A nanobody against bacterial 3-dehydroquinate dehydratase

The target was bacterial 3-dehydroquinate dehydratase, an enzyme of the shikimate pathway. Its site combined loops and short helical stretches, with a mixture of hydrophobic, polar and charged side chains.

Target sequence: MKRIVIINGPNLDRLGIREPSIYGDQTLTDLENLLTEEAEDLGVQVQFYQSNHEGFIIDEIGEYADSEVFGLIINPGALTHTSLALHDALAGCDLPTIEVHISNIYRREEIRKHSLTAPACIGVISGLGFDGYVAALRHLSKLD

Starting nanobody: EVQLVESGGGLVQAGGSLRLSCVASGINFSAAAMAWYRQPPGNERDWVATIIEGLIDYADSVKGRFTVSRDNAKNTLYLQMNSLEPEDTATYYCWDMDLDIWGQGTLVTVSS

Predicted starting complex, target first:
């Protein structure tokens, strides 16, 4: 059974912890529950990791590279635009990786159009909310 | 609870200056990707400026007049607006890009 790890970067533990009347109430736990249900339907295992710290994420990727993990789904948060070290960790782990963003990083902001981590990934899904994670999970479940 | 609260808006004459603040709570602010947007009356939200750590970018319409900065000790994002024009009249919002959350906005009115 394929084991797929979903990594969420800085501040993504704070999803849905805001004024509910203005924004939806989908939390990181809601995402994890959604992906667990999808994984059951797909016949894969999921594992979740979140950290606000670049070094902890890099260390975890190194552990996954030495384990039976099949692939990664990563939302790097702000590290997307700043972390060559995260890029190198992803490139060095040799696991198929899909980068995901909740918001569309390719809108008007020029500096958001440069993902330092995307070149280490097999694909990028941006701007589809939690559905982006679901799509990434489905793709990895079919990959040989 | 995650909150973004803008302040500092008001009425100002053309050529004047204002400094907007956005206080962020409930997040690791130093690690946040933050932006300013504005919504002119009857129009869509337009991007103004983005700051991600030391990376800063501005919309062409505000370059040289507006400056974004942050004070990590105060969890505060700033927008210094100089040489204001009537076309700068809008509600100004701060935005946490990765969480996709917005503040309530602060109204800036620039009179001729």
């Amino acid at each position: 059974m394929k084991r797929i790890v979903i990594i969420n970067g800085p501040n993504l533990d704070r999803l849905g912890i805001r004024e509910p009347s203005i924004y939806g109430d989908q939390t990181l736990t809601d995402l994890e529950n959604l992906l667990t249900e999808e994984a059951e339907d797909l016949g894969v295992q999921v594992q979740f990791y979140q950290s606000n710290h670049e070094g902890f994420i890099i260390d975890e990727i190194g552990e996954y590279a030495d384990s039976e993990v099949f692939g990664l789904i990563i939302n790097p948060g702000a590290l997307t635009h700043t972390s060559l070290a995260l890029h190198d960790a992803l490139a060095g782990c040799d696991l198929p990786t899909i980068e995901v963003h909740i918001s569309n990083i390719y809108r008007r902001e020029e500096i958001r159009k440069h993902s330092l981590t995307a070149p280490a990934c097999i694909g990028v899904i941006s701007g589809l909310g939690f559905d982006g994670y679901v799509a990434a999970l489905r793709h990895l479940s079919k990959l040989d | 609870e995650v909150q973004l609260v803008e302040s500092g808006g008001g009425l100002v004459q053309a050529g004047g200056s204002l400094r907007l603040s956005c206080v962020a709570s409930g997040i690791n602010f130093s690690a946040a990707a933050m932006a300013w947007y504005r919504q002119p009356p009857g129009n869509e939200r337009d991007w103004v400026a983005t700051i991600i750590e030391g990376l800063i970018d501005y919309a062409d319409s505000v370059k040289g007049r507006f400056t974004v900065s942050r004070d990590n000790a105060k969890n505060t994002l700033y927008l210094q607006m100089n040489s204001l024009e009537p076309e700068d009249t809008a509600t100004y919002y701060c935005w946490d890009m990765d969480l996709d959350i917005w503040g309530q906005g602060t109204l800036v009115t620039v009179s001729s």

Numbering runs sequentially along each chain, without antibody conventions. All structures and outcomes were computed, so every statement about binding is a prediction from a modelled interface. Each variant was compared with the template, meaning the best design up to that point.

Our calculations indicated that Asp57→Ile, in CDR2, strongly favored complex formation. The aspartate had rested against target Ile111, whereas the isoleucine lay against target Glu110 and His114. Removing a negative charge from an acidic neighborhood and supplying nonpolar surface probably both helped. This variant became the template.

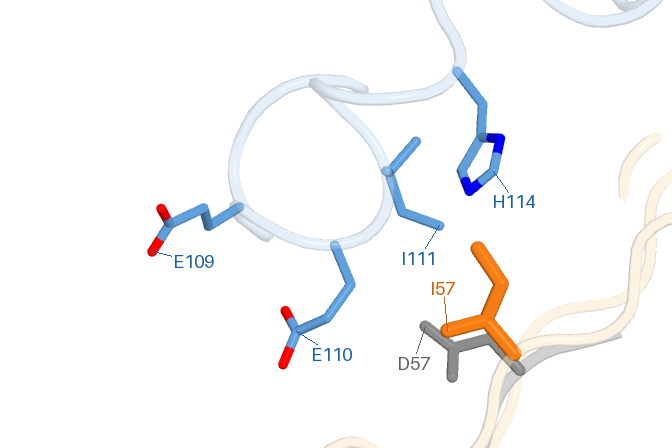
Asp57→Ile beside target Glu109, Glu110, Ile111 and His114, with the old side chain gray, the new one orange and target residues blue. Throughout, dashed lines are the polar contacts of just the one model drawn; the text goes by what most predictions agree on, which may be fewer bonds.

Glu53→Gly/Gly54→Glu, also in CDR2, seemed to enhance predicted affinity. Glu53 had leaned on target Thr82, which the glycine only grazed, and position 54 had no lasting contact in either form. Elsewhere, binder Ala33 and Ile52 gained contact with target Ala78, and Ile57 with target Ile111. The loop may have settled more closely, though neither replacement could be credited alone. Both were carried forward.

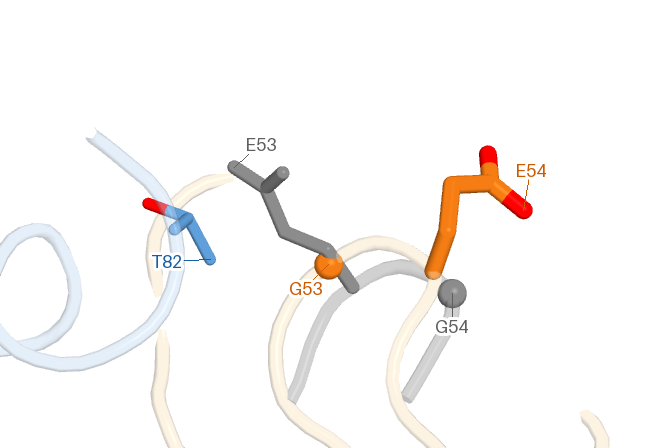
Glu53→Gly/Gly54→Glu near target Thr82.

With Ala31→Leu in CDR1, the binder was predicted to bind better. Alanine had only brushed target Pro10, Asn11 and Ala78. Leucine reached far enough to sit against Pro10 and Asn52, presumably filling unused space, and binder Ile27 gained contact with target Arg14. Leu31 joined the template.

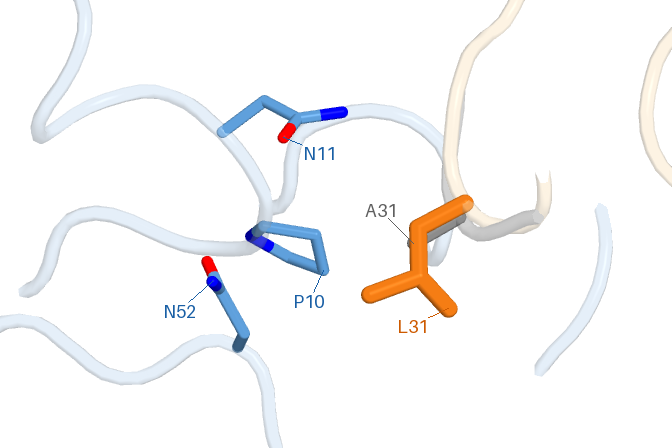
Ala31→Leu with target Pro10, Asn11 and Asn52.

The calculations indicated that Gly26→Gln, in CDR1, disfavored complex formation. Both residues formed a backbone hydrogen bond to target Arg14, so the contacts did not explain the loss. The loop may have needed glycine's conformational freedom, and Gly26 stayed.

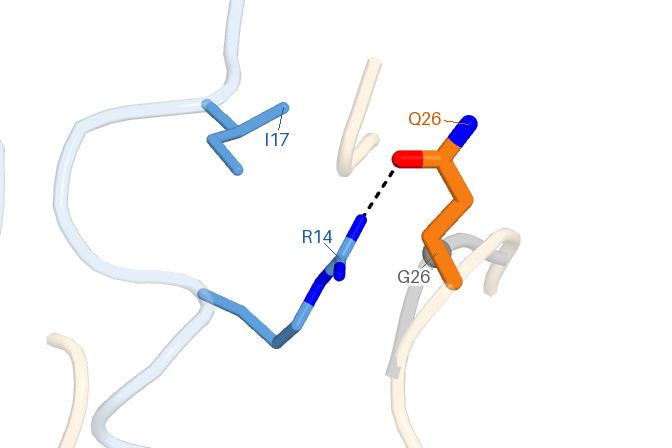
Gly26→Gln near target Arg14 and Ile17.

Leu99→Phe, in CDR3, seemed to diminish predicted affinity sharply. Leucine had nestled among target Leu12, Arg14 and Leu15. Phenylalanine kept these neighbors and added Asn11, but binder Val2 lost both its packing and its backbone hydrogen bond with target Ile17. The larger ring probably disturbed the fit of the nearby N-terminus. The template kept leucine.

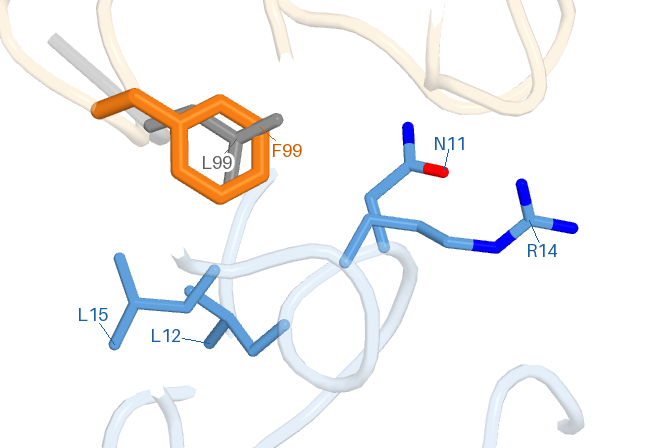
Leu99→Phe among target Asn11, Leu12, Arg14 and Leu15.

With Leu31→Asn, the binder was expected to bind worse. Asparagine still touched target Pro10, but exchanged leucine's packing against target Asn52 for a hydrogen bond to that residue's backbone. The bond apparently did not repay the lost nonpolar contact and the cost of stripping water from an amide. The replacement was dropped.

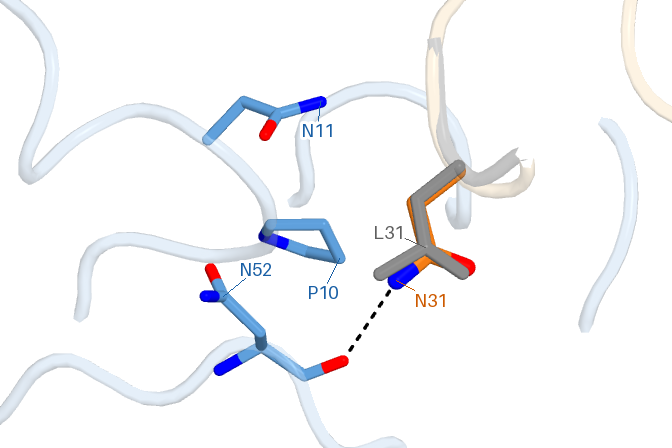
Leu31→Asn with target Pro10, Asn11 and Asn52.

Our calculations indicated that Asp98→Met, in CDR3, strongly disfavored complex formation. The aspartate had sat against target Gly77 and hydrogen-bonded to the backbone of Ala78. With methionine, the binder could not be placed reliably, so no new contacts could be read. A long nonpolar side chain was probably a poor substitute for a compact hydrogen-bond acceptor, and Asp98 remained.

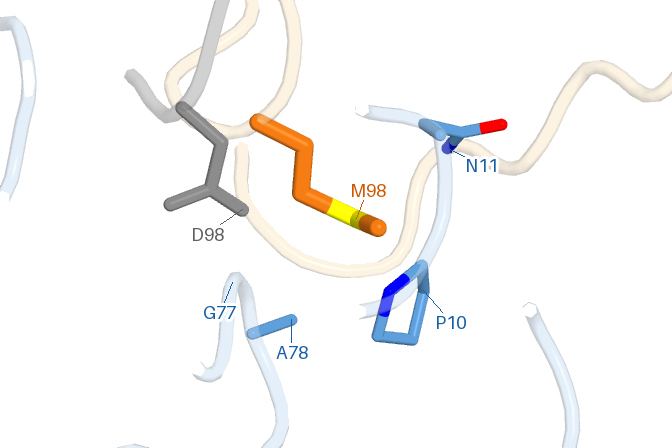
Asp98→Met, overlaid on the template's pose, with target Pro10, Asn11, Gly77 and Ala78.

Asn28→Ser, in CDR1, seemed to leave predicted affinity essentially intact. Both residues hydrogen-bonded to target Asn11 through their own backbone, which may explain why a small neutral substitute was tolerated. The template was unchanged.

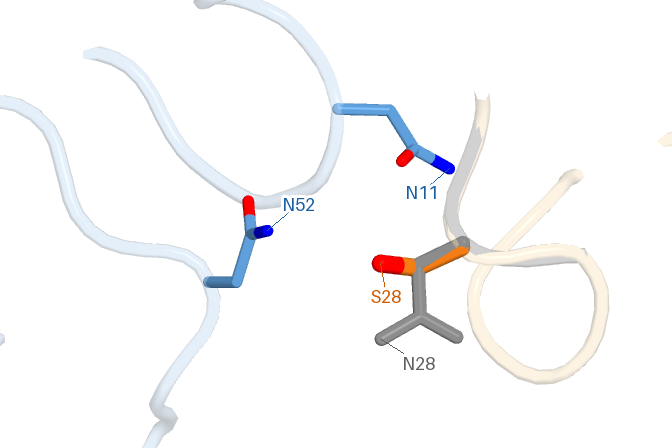
Asn28→Ser near target Asn11 and Asn52.

With Leu55→Asn/Met97→Ser, in CDR2 and CDR3 respectively, the binder was predicted to bind far worse. Leu55 had lain against target His114, while asparagine found no steady partner. Ser97 kept the backbone hydrogen bond to target Ser103 but lacked methionine's contact with Ile105. Binder Trp47 gained target Glu109, yet Ala33 and Ile52 lost target Ala78, and Ile57 lost Glu110. Lost hydrophobic packing was a likely cause, although the two effects could not be separated. Neither replacement was kept.

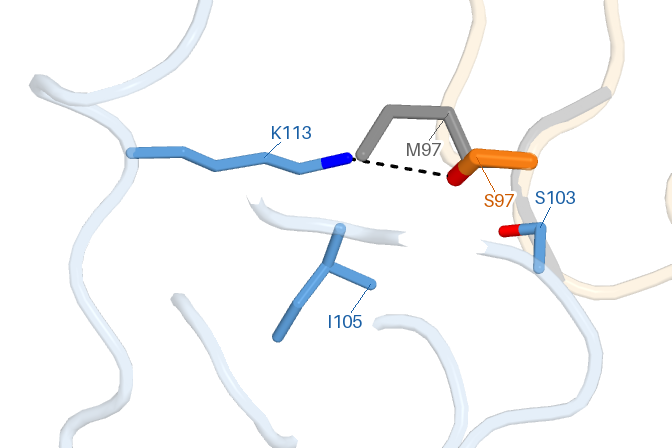
Met97→Ser with target Ser103, Ile105 and Lys113.

The calculations indicated that Thr50→Trp/Met97→Asn, again in CDR2 and CDR3, disfavored complex formation. Tryptophan retained threonine's contact with target Ile111 and added His81. Asn97, like serine, held the backbone bond to target Ser103 but gave up Ile105. Binder Val2 gained target Arg14, while Ala33 lost Ala78. The missing methionine may again have mattered, but so may the bulk of tryptophan. The pair was discarded.

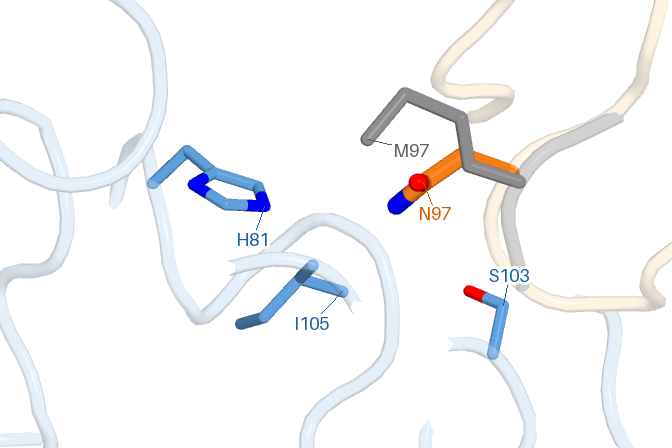
Met97→Asn with target His81, Ser103 and Ile105.

Ala33→Phe, in CDR1, seemed to leave predicted affinity about the same. Alanine had touched only target Ala78, whereas the ring also reached His81, Ile105 and Ile111. There appeared to be room for an aromatic group, but the contacts did not explain why it brought no gain. Ala33 stayed.

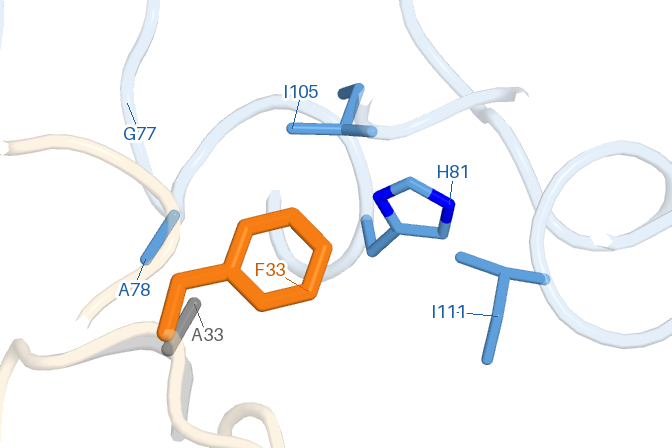
Ala33→Phe among target Gly77, Ala78, His81, Ile105 and Ile111.

With Ile27→Pro in CDR1, the binder was expected to bind much worse. Isoleucine's packing against target Arg14 gave way to a backbone hydrogen bond, while binder Gly26 lost its own bond to that arginine. Binder Val2 shifted from target Ile17 to Arg14, forfeiting its backbone pairing. New hydrogen bonds from binder Asn28 to target Asp13 and from binder Asp96 to target Asn11 did not compensate. Proline's rigid ring probably reshaped the loop, and it was not adopted.

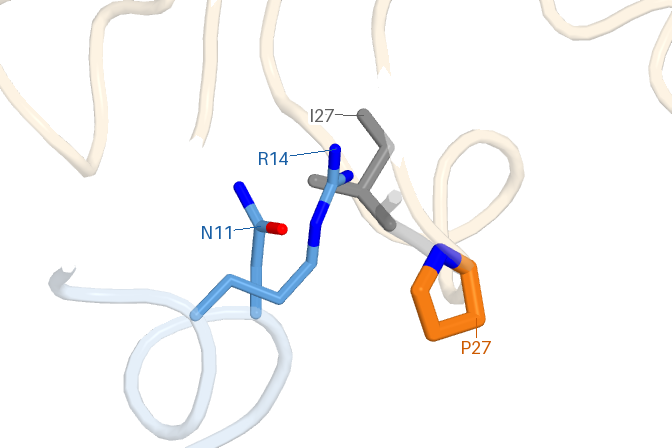
Ile27→Pro near target Asn11 and Arg14.

Our calculations indicated that Asn28→Asp/Leu55→Arg, in CDR1 and CDR2, strongly disfavored complex formation. Asp28 preserved the backbone bond to target Asn11. Arg55 traded leucine's contact with target His114 for a hydrogen bond to the backbone of His81. Binder Ala33 and Ile52 lost target Ala78, and Thr50 lost Ile111. The resemblance to the variant carrying Asn55 suggested that leucine helped seat CDR2, though the new charge at position 28 could also have contributed. The template stood.

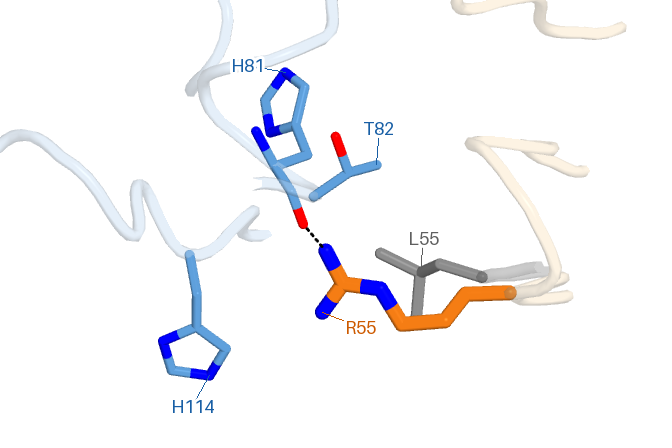
Leu55→Arg with target His81, Thr82 and His114.

Asp98→Tyr/Asp100→Phe, both in CDR3, seemed to diminish predicted affinity greatly. In the template, Asp98 engaged target Gly77 and Ala78, and Asp100 touched target Ser103. The variant yielded no trustworthy bound arrangement. Given the result with methionine, losing Asp98 may have been enough, leaving the effect of Phe100 unknown. Both aspartates were retained.

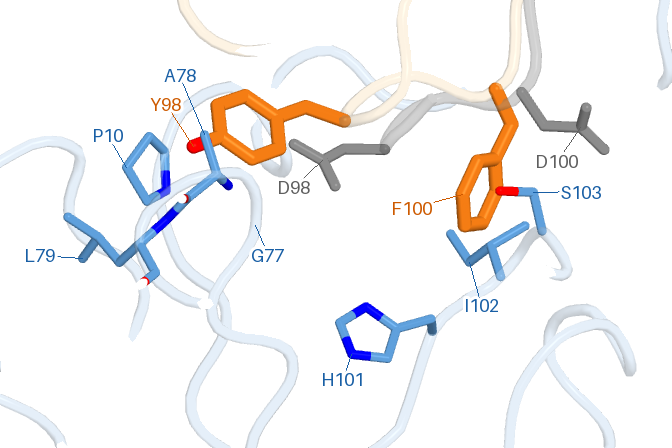
Asp98→Tyr/Asp100→Phe, overlaid on the template's pose, with target Pro10, Gly77, Ala78, Leu79, His101, Ile102 and Ser103.

With Leu31→Trp, the binder was predicted to bind worse. Tryptophan kept leucine's contacts with target Pro10 and Asn52 and extended to Asn11 and His53. Since alanine and asparagine had also fared worse than leucine, the position seemed to suit a medium-sized nonpolar side chain. Leu31 remained.

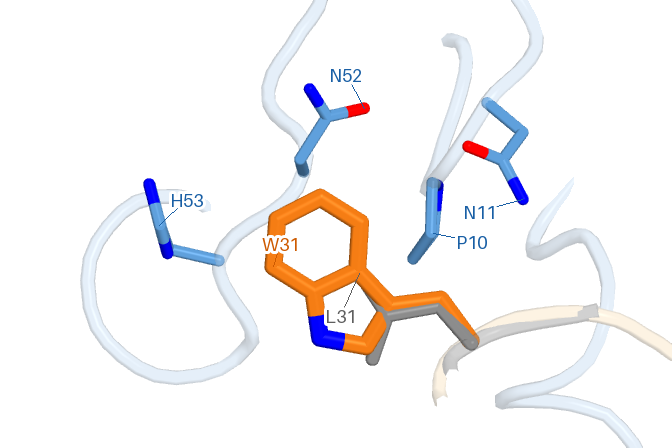
Leu31→Trp with target Pro10, Asn11, Asn52 and His53.

The best design overall carried Ala31→Leu/Glu53→Gly/Gly54→Glu/Asp57→Ile. It was predicted to bind far better than the starting nanobody, and its interface was modelled with confidence.

Final sequence: EVQLVESGGGLVQAGGSLRLSCVASGINFSLAAMAWYRQPPGNERDWVATIIGELIIYADSVKGRFTVSRDNAKNTLYLQMNSLEPEDTATYYCWDMDLDIWGQGTLVTVSS

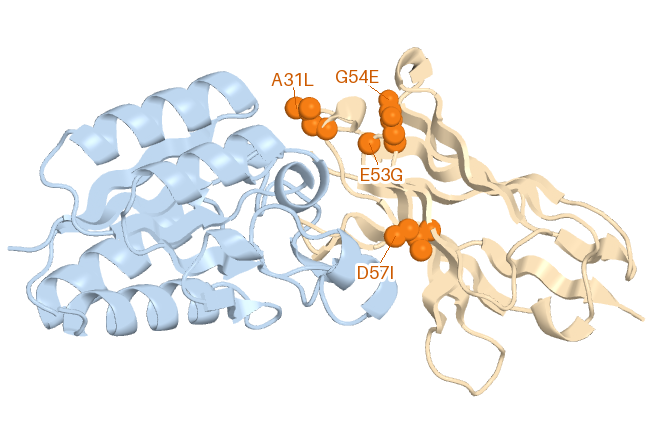
The final complex, with the target pale blue, the binder pale orange and the side chains that differ from the start as orange spheres.

For this target, the predictions favored well-fitted aliphatic side chains on the binder: Ile57 against target Glu110, Ile111 and His114, Leu31 against Pro10 and Asn52, and Leu99 against Leu12, Arg14 and Leu15. Paired replacements gave weaker support for Leu55 at target His114, Met97 at target Ile105, and the Gly53/Glu54 combination. The key polar side chain appeared to be binder Asp98, bonded to the backbone of target Ala78. The models also favored keeping binder Gly26 and Ile27 beside target Arg14, and Val2 paired with target Ile17. Serine at binder position 28 and phenylalanine at 33 were tolerated without gain. They argued against large aromatics at 31 and 99, proline at 27, bulky replacements at 98, and trading nonpolar packing for an extra hydrogen bond.